# Reshaping a nanobody interface against a DUF2511 protein

A lone tryptophan, set in a loop, is the only aromatic residue in this site on a DUF2511 domain-containing protein from Gammaproteobacteria. The rest of the site mixes aliphatic, polar and charged side chains with exposed backbone.

Target sequence: MGTVKKAIILSLLALSPTLNAKEIHQSSYGESWPFTVESGELGCYDQAVIFIANDKEYAVNGVAQSKGYDSIEPIWKEDSSLLEYLKAIAKKENKTLRQVQDEMGASRVNIGPILQEGLKLCK

Starting nanobody: EVQLVESGGGLVQAGGSLRLFCAASGFTLGNYGVAWLRQAPGKRREWVAYIRDDGSTKYADSVRDRFTISRDNAKNTVSLQMNSLKPEDTAIYFCAAGNSYSFGPRSFFRYIIHWGQGTQVTVSS

The two are predicted to dock like this:
């Protein structure tokens, strides 16, 4: 209950018409859960899908990134099998892992299921 | 039912143009990043162009300045305008929808949420 005051930062989005939000938990997603935190609030504002945890509003989609929400990177779980694959490509092509990640995208757990759930909240 | 369907392929002379369309039903395509990929006979599938849900675009070097990806949210479509076509552009072209965060020049197929079945483009010399 004491942390409800920090949710006021979330209410700064209330200068907008509405924000539909839903608490989501790792237990409902199992291995497909893409975050390093166990739960948070999933919401949508003007087609920007956001995930709220640790007193931050993390961007889930490109629209949210363009609107300036926090980068999801600090809480985005690594996909270990994909990471090993990218390491193998880096070795084969004489590139750094970072170079391969810049070319092929993040080696993180697929956030698609969260995006699909968040988009339902936009309406 | 959720579907993503490509159209607009065909036979064209080198130097000519074609416009491909990717139409979605059962979901709002504008909420996703959309990529065009292609697969030539005997070759691996490669990405061609993509457009993010925020409207930004990116192209493979081999098609930059010749191809243009665009989005029409009112028609729930994405299109690929292909100009100055070369025999090397001969391939089956696929559209795919997924989260924009996961898309890049060599995107993994596991990040794709919806696939089309493909449309053939043949460029004769």
């Amino acid at each position: 209950m004491g942390t409800v005051k920090k949710a006021i930062i979330l209410s700064l989005l209330a200068l907008s018409p509405t924000l539909n939000a839903k608490e989501i938990h790792q237990s409902s997603y199992g291995e497909s859960w893409p975050f390093t935190v166990e739960s948070g609030e999933l919401g949508c504002y003007d087609q920007a899908v956001i995930f709220i945890a640790n007193d931050k509003e993390y961007a889930v989609n490109g629209v949210a990134q363009s609107k300036g929400y926090d980068s999801i990177e600090p809480i985005w779980k690594e996909d270990s099998s994909l990471l090993e694959y990218l390491k193998a490509i880096a070795k084969k092509e004489n590139k750094t892992l970072r170079q391969v990640q810049d070319e092929m995208g993040a080696s993180r757990v697929n956030i698609g299921p969260i995006l699909q759930e968040g988009l339902k909240l936009c309406k | 039912e959720v579907q993503l369907v490509e159209s607009g392929g065909g036979l064209v002379q080198a130097g000519g143009s074609l416009r491909l369309f990717c139409a979605a039903s059962g979901f709002t395509l504008g909420n996703y990043g959309v990529a065009w990929l292609r697969q030539a006979p005997g070759k691996r599938r490669e990405w061609v162009a993509y457009i993010r849900d925020d409207g930004s675009t990116k192209y493979a070097d081999s098609v930059r300045d010749r191809f243009t990806i665009s989005r029409d949210n009112a028609k729930n479509t994405v299109s690929l305008q292909m100009n100055s076509l070369k025999p090397e552009d001969t391939a089956i072209y696929f559209c795919a929808a997924g989260n924009s965060y996961s898309f890049g020049p060599r995107s993994f197929f596991r990040y794709i949420i919806h696939w089309g079945q493909g449309t053939q483009v043949t460029v004769s010399s």

All structures here are computed, and every effect on binding reflects a prediction model's judgment of the interface, not a measurement. Numbering is sequential along each chain, without an antibody scheme.

Each trial is made from, and compared with, the parent, meaning the best design so far. Mutations carry forward only when a variant comes out ahead. Mutated residues belong to the binder, and the residues they contact belong to the target.

## 1. Asp54 to Ser

Asp54, in CDR2, rests against Gly62 and hydrogen-bonds to Ser66. With serine here, the variant comes out behind in the prediction. No reliable pose emerges, but the shorter side chain may struggle to reach Ser66.

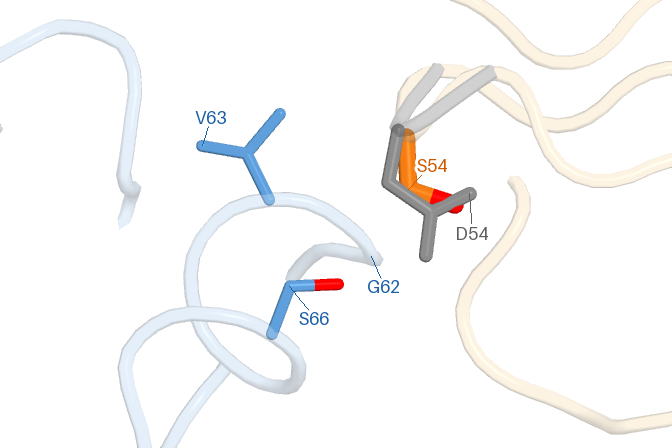
Asp54 to Ser, overlaid on the parent's pose, with the old side chain gray, the new one orange and target Gly62, Val63 and Ser66 blue. Dashes in these pictures mark polar contacts in a single prediction; the discussion ignores those that don't recur across predictions.

## 2. Asn31 to Pro, Tyr101 to Thr

Asn31 in CDR1 touches Leu119. Tyr101 in CDR3 lies against Ala59, Val60, Asn61, Gln65, Ile72 and Trp76, hydrogen-bonding to Gln65 and the Ala59 backbone. This variant is less likely to bind, by the model, and its placement is uncertain. Losing the well-surrounded ring is a plausible cause, though proline may contribute.

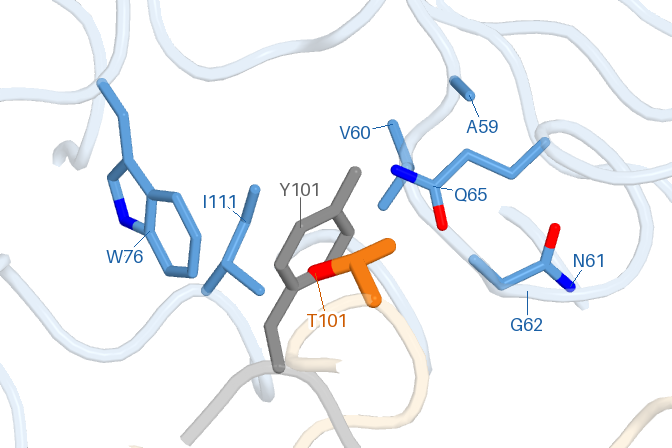
Tyr101 to Thr, with target Val60, Gln65 and Trp76.

## 3. Asp54 to Pro, Pro105 to Val

Asp54 bonds to Ser66, while Pro105 in CDR3 leans on Glu103. The pair falls far behind in the prediction, without a dependable pose. Proline restricts the backbone, so adding one and removing another could disturb both loops.

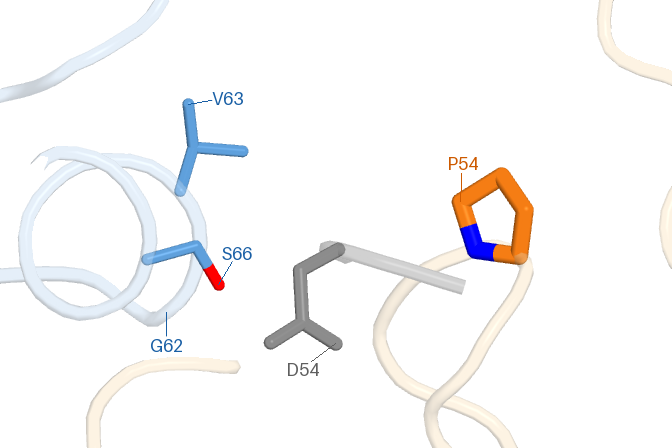
Asp54 to Pro on the parent's pose, beside target Gly62, Val63 and Ser66.

## 4. Asn31 to Pro, Pro105 to Gly, Tyr111 to Phe

Asn31 touches Leu119, and Pro105 touches Glu103. Tyr111 in CDR3 meets Asn110 and hydrogen-bonds to the backbone of Ala106 and Arg108. The prediction puts this variant about level with the parent.

In a shifted pose, Pro31 keeps Leu119, Gly105 has no stable partner and Phe111 only grazes Asn110. Binder Arg44 gains a salt bridge to Glu103, which may offset the lost bonds.

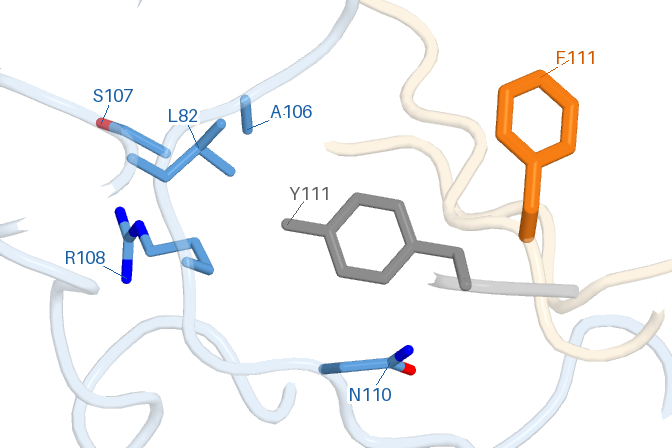
Tyr111 to Phe, with target Ala106, Arg108 and Asn110.

## 5. Arg106 to Lys

Arg106 in CDR3 forms salt bridges with Glu93 and Glu103, touches Met104 and sits near the like-charged Lys95. Predicted binding is essentially unchanged. Lysine merely brushes Met104, suggesting that those bridges bring little net benefit.

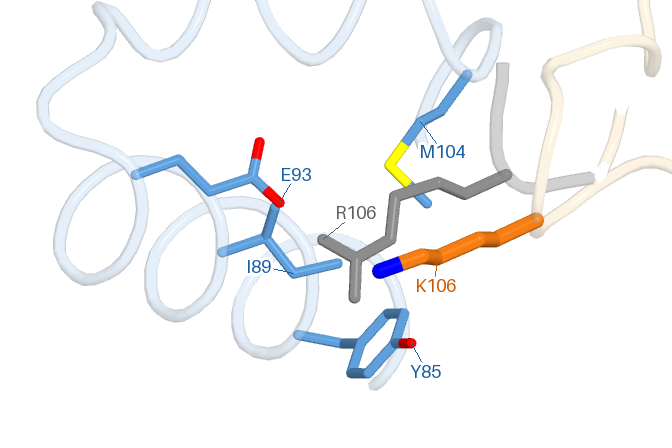
Arg106 to Lys in the variant's pose, with target Glu93 and Met104.

## 6. Asn99 to Tyr, Arg106 to Tyr

Asn99 in CDR3 bonds to the Val60 backbone and contacts Ile111 and Leu115, while Arg106 pairs with Glu93 and Glu103. The variant is about as likely to bind as the parent, by the model.

Tyr99 keeps its predecessor's contacts and adds packing against Val60 and Trp76, but Tyr106 finds no lasting partner, and binder Tyr101 loses its Ala59 bond. Gains and losses may cancel.

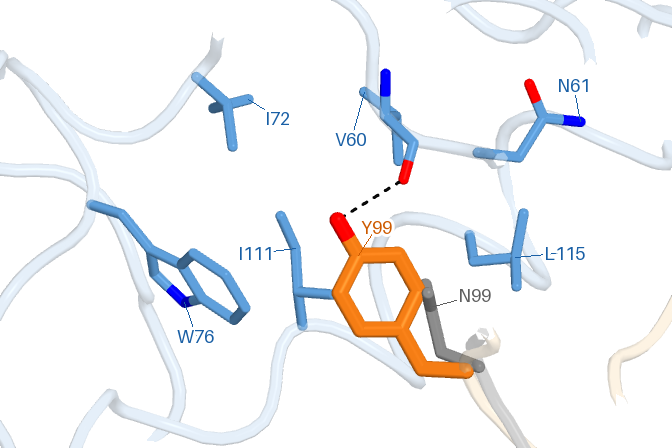
Asn99 to Tyr, among target Val60, Trp76, Ile111 and Leu115.

## 7. Asp53 to Tyr, Tyr101 to Ser

Asp53 in CDR2 lies against Gly62 and Val63 and bonds to the Gly62 backbone, while Tyr101 reaches from Val60 to Trp76. The variant comes out behind in the prediction, with no trustworthy pose. Crowding at position 53, the missing ring at 101, or both could be responsible.

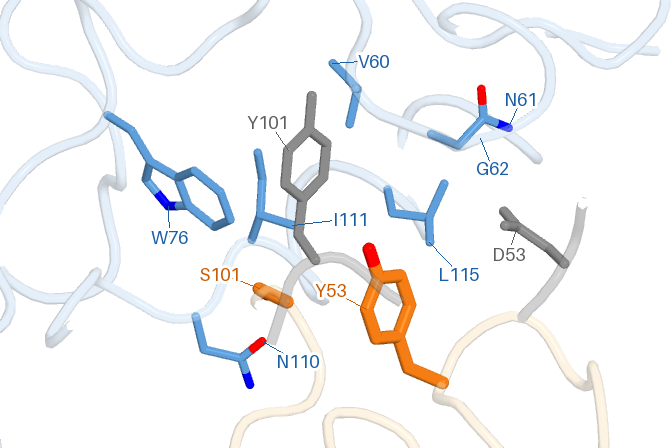
Tyr101 to Ser and Asp53 to Tyr, with target Val60, Gly62 and Trp76.

## 8. Asn99 to Ser

Asn99 holds its polar amide against hydrophobic Ile111 and Leu115 while bonding to the Val60 backbone. Serine comes out ahead in the prediction, and this variant becomes the parent.

Ser99 gives up that bond and only skims the two side chains. Elsewhere, binder Ile113 gains contact with Gly112, and binder Arg106 parts from both Glu93 and Lys95. The loop may settle more comfortably, but the contacts offer no clear explanation.

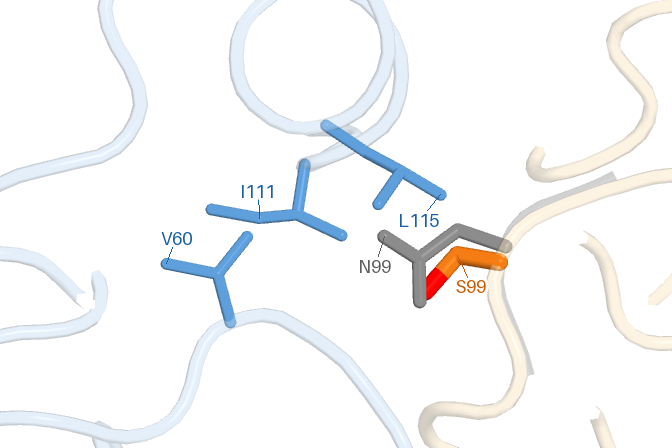
Asn99 to Ser, with target Val60, Ile111 and Leu115.

## 9. Phe109 to Leu

Phe109 in CDR3 has no consistent contact with the target. By the model, leucine makes binding less likely. It also lacks a partner, although binder Tyr101 gains a bond to the Ile72 backbone. These contacts do not explain the decline.

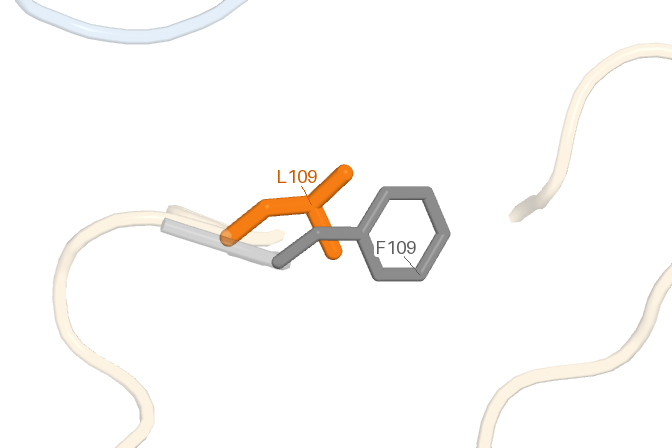
Phe109 to Leu, with no target residue near enough to draw.

## 10. Asp53 to Asn, Ser102 to Gly

In this parent, Asp53 hydrogen-bonds to Asn61 and the backbone of Gly62 and Val63. Ser102 in CDR3 has no regular partner. The variant lands far behind in the prediction and cannot be placed reliably. Asparagine keeps aspartate's shape without its charge, which may matter, but glycine's effect cannot be separated out.

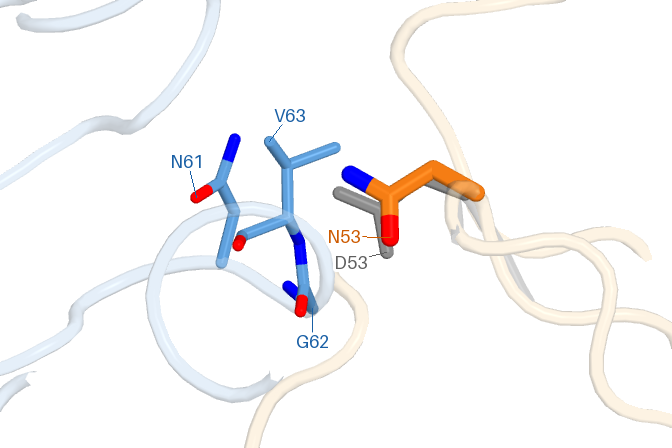
Asp53 to Asn on the parent's pose, with target Asn61, Gly62 and Val63.

## 11. Arg52 to Lys, Ser107 to Asp, Ile113 to Gln

Arg52 in CDR2 hydrogen-bonds to Gln65. In CDR3, Ser107 grazes Met104, Gly105 and Ala106, and Ile113 rests on Gly112 and Gln116. The model finds this combination far less likely to bind. With the pose unresolved, a lost bond, an added charge and poorer packing all remain possible causes.

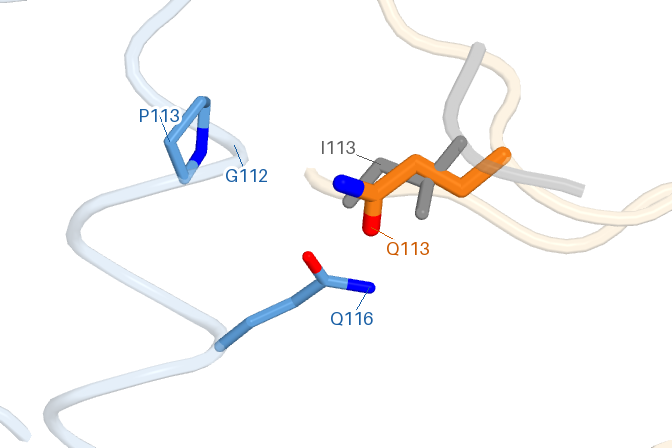
Ile113 to Gln, with target Gly112, Pro113 and Gln116.

## 12. Ser99 to Lys

Ser99 lightly touches Ile111 and Leu115. Lysine comes out far behind in the prediction, with no settled pose. Since bulky tyrosine is tolerated here in trial 6, the likelier problem is burying a charge among hydrophobic side chains.

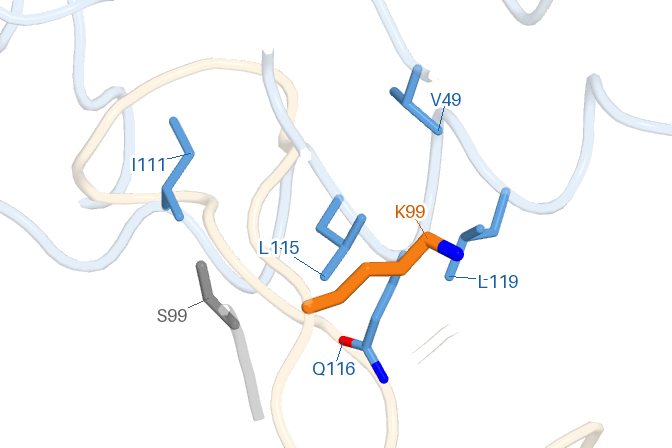
Ser99 to Lys on the parent's pose, near target Ile111, Leu115 and Leu119.

## 13. Tyr101 to Thr

Tyr101 now contacts Val60, Gln65, Ile72, Trp76 and Ile111, and bonds to the Ala59 backbone. On its own, threonine trails the parent in the prediction. It bonds to the Val60 backbone and touches Asn61, but apparently cannot replace the ring's broad packing.

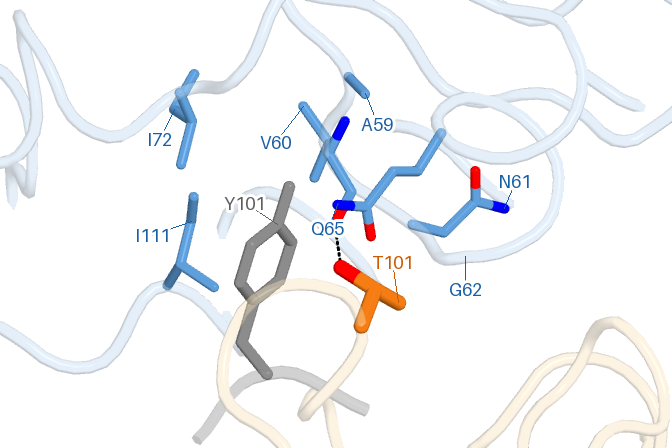
Tyr101 to Thr, with target Val60, Asn61, Gln65 and Ile72.

## 14. Tyr111 to Arg

Tyr111 lies on Asn110 and bonds to the Arg108 backbone. Arginine leaves the design far less likely to bind, by the model, and without a credible pose. Phenylalanine is tolerated in trial 4, so an uncharged ring may matter more than the hydroxyl.

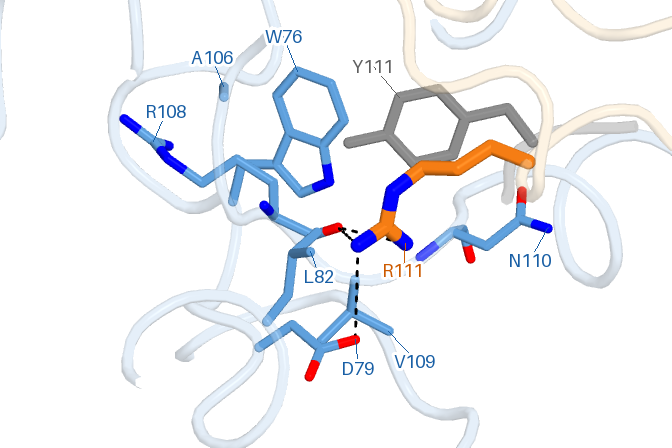
Tyr111 to Arg, with target Trp76, Arg108 and Asn110.

## 15. Asp53 to Thr

Asp53 bonds to Asn61, Gly62 and Val63, where a target helix begins. The prediction places threonine far behind and yields no firm pose. A helix's first turn exposes backbone NH groups that suit a carboxylate, and a neutral hydroxyl is probably a poor substitute.

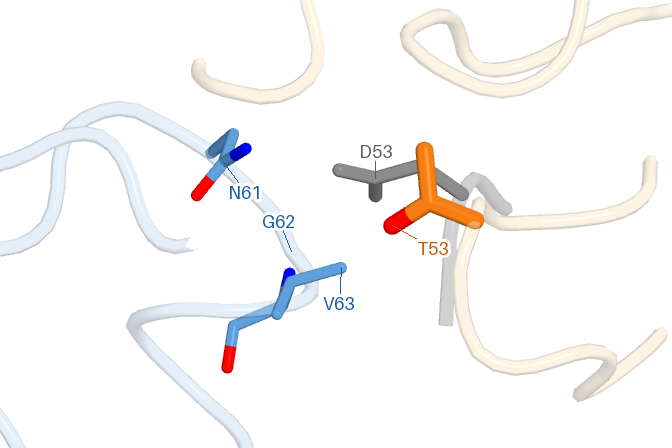
Asp53 to Thr on the parent's pose, beside target Asn61, Gly62 and Val63.

## 16. Asp53 to Trp

Asp53 also fits closely against Gly62. Tryptophan comes out far behind in the prediction, its placement uncertain. Bulk may add to the problem, but every replacement tried here removes the negative charge, which points to a shared cause.

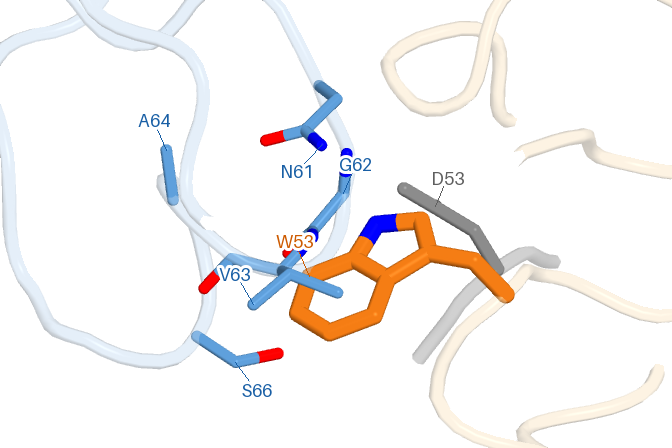
Asp53 to Trp on the parent's pose, with target Gly62, Val63 and Ser66.

## 17. Ser107 to Tyr, Arg110 to Val

Ser107 skims Met104 through Ala106, while Arg110 in CDR3 forms a salt bridge with Asp79 and touches Leu82. The pair is more likely to bind, by the model, and both mutations pass into the parent.

The pose shifts, with Val110 settling against Trp76 and Asn110 and Tyr107 just reaching Asp102. Binder Phe103 gains Glu73 and Trp76, while binder Tyr101 loses its Ala59 bond. Better cover for the tryptophan may explain the gain, though neither mutation can be credited alone.

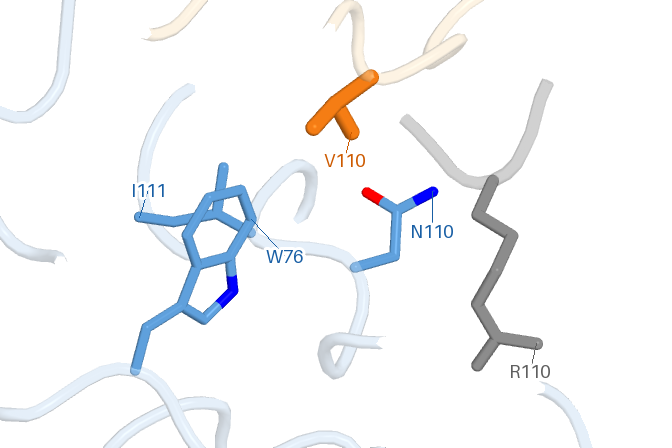
Arg110 to Val in the variant's pose, with target Trp76, Asn110 and Ile111.

## 18. Ser102 to Gly, Phe109 to Leu, Val110 to Arg

Ser102 brushes Gln65, Phe109 grazes Gly105, and Val110 sits against Trp76 and Asn110. Together, the mutations come out ahead in the prediction and are kept.

The Gly102 backbone bonds to Gln65, and Leu109 lies along Glu103, Met104 and Gly105. The restored Arg110 contacts Leu82 and Gly105 and bonds to the Met104 backbone. Binder Arg52 and Ser100 gain bonds to the Gly62 backbone, while binder Phe103 leaves Glu73 and Trp76. Gly102 and Leu109 both appear in earlier losing variants, so their value probably depends on the surrounding sequence.

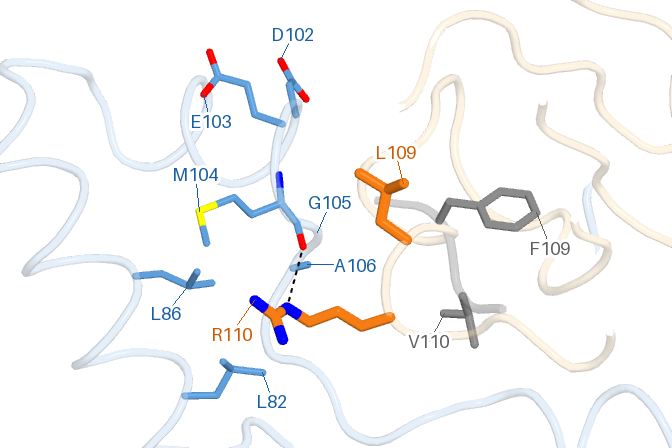
Val110 to Arg and Phe109 to Leu in the variant's pose, with target Leu82, Glu103, Met104 and Gly105.

## What this target wants

The best design comes from trial 18 and differs from the start by Ser99, Gly102, Tyr107 and Leu109. It finishes far ahead of the start in the prediction, with a confidently modelled interface.

Final nanobody: EVQLVESGGGLVQAGGSLRLFCAASGFTLGNYGVAWLRQAPGKRREWVAYIRDDGSTKYADSVRDRFTISRDNAKNTVSLQMNSLKPEDTAIYFCAAGSSYGFGPRYFLRYIIHWGQGTQVTVSS

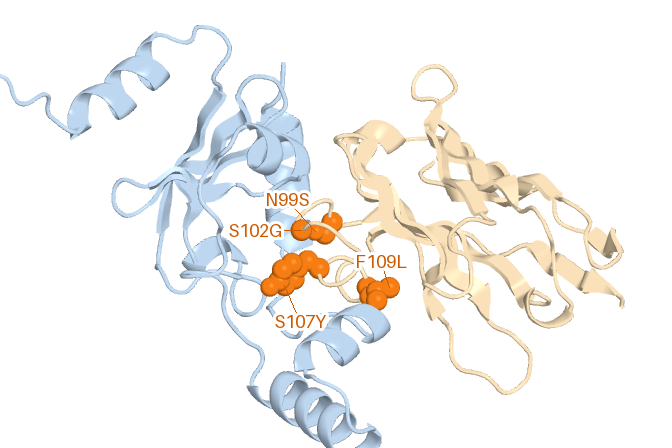
The final complex, with the target pale blue, the binder pale orange and side chains that differ from the start as orange spheres.

The predictions favor aspartates at binder positions 53 and 54, facing the target helix that begins at Gly62. They also favor aromatic rings at binder positions 101, against Val60, Ile72 and Trp76, and 111, against Asn110. Serine fares best at position 99.

Binder Gly102, Tyr107, Leu109 and Arg110 are favored as a set. In that setting, Tyr107 bonds to Glu73 and lies against Trp76, while Leu109 and Arg110 hold the target stretch around Met104.

The predictions argue against replacing binder Asp53, shrinking Tyr101, or putting a positive charge at 99 or 111. Overall, they appear to reward backbone hydrogen bonds and close packing more than the starting salt bridges.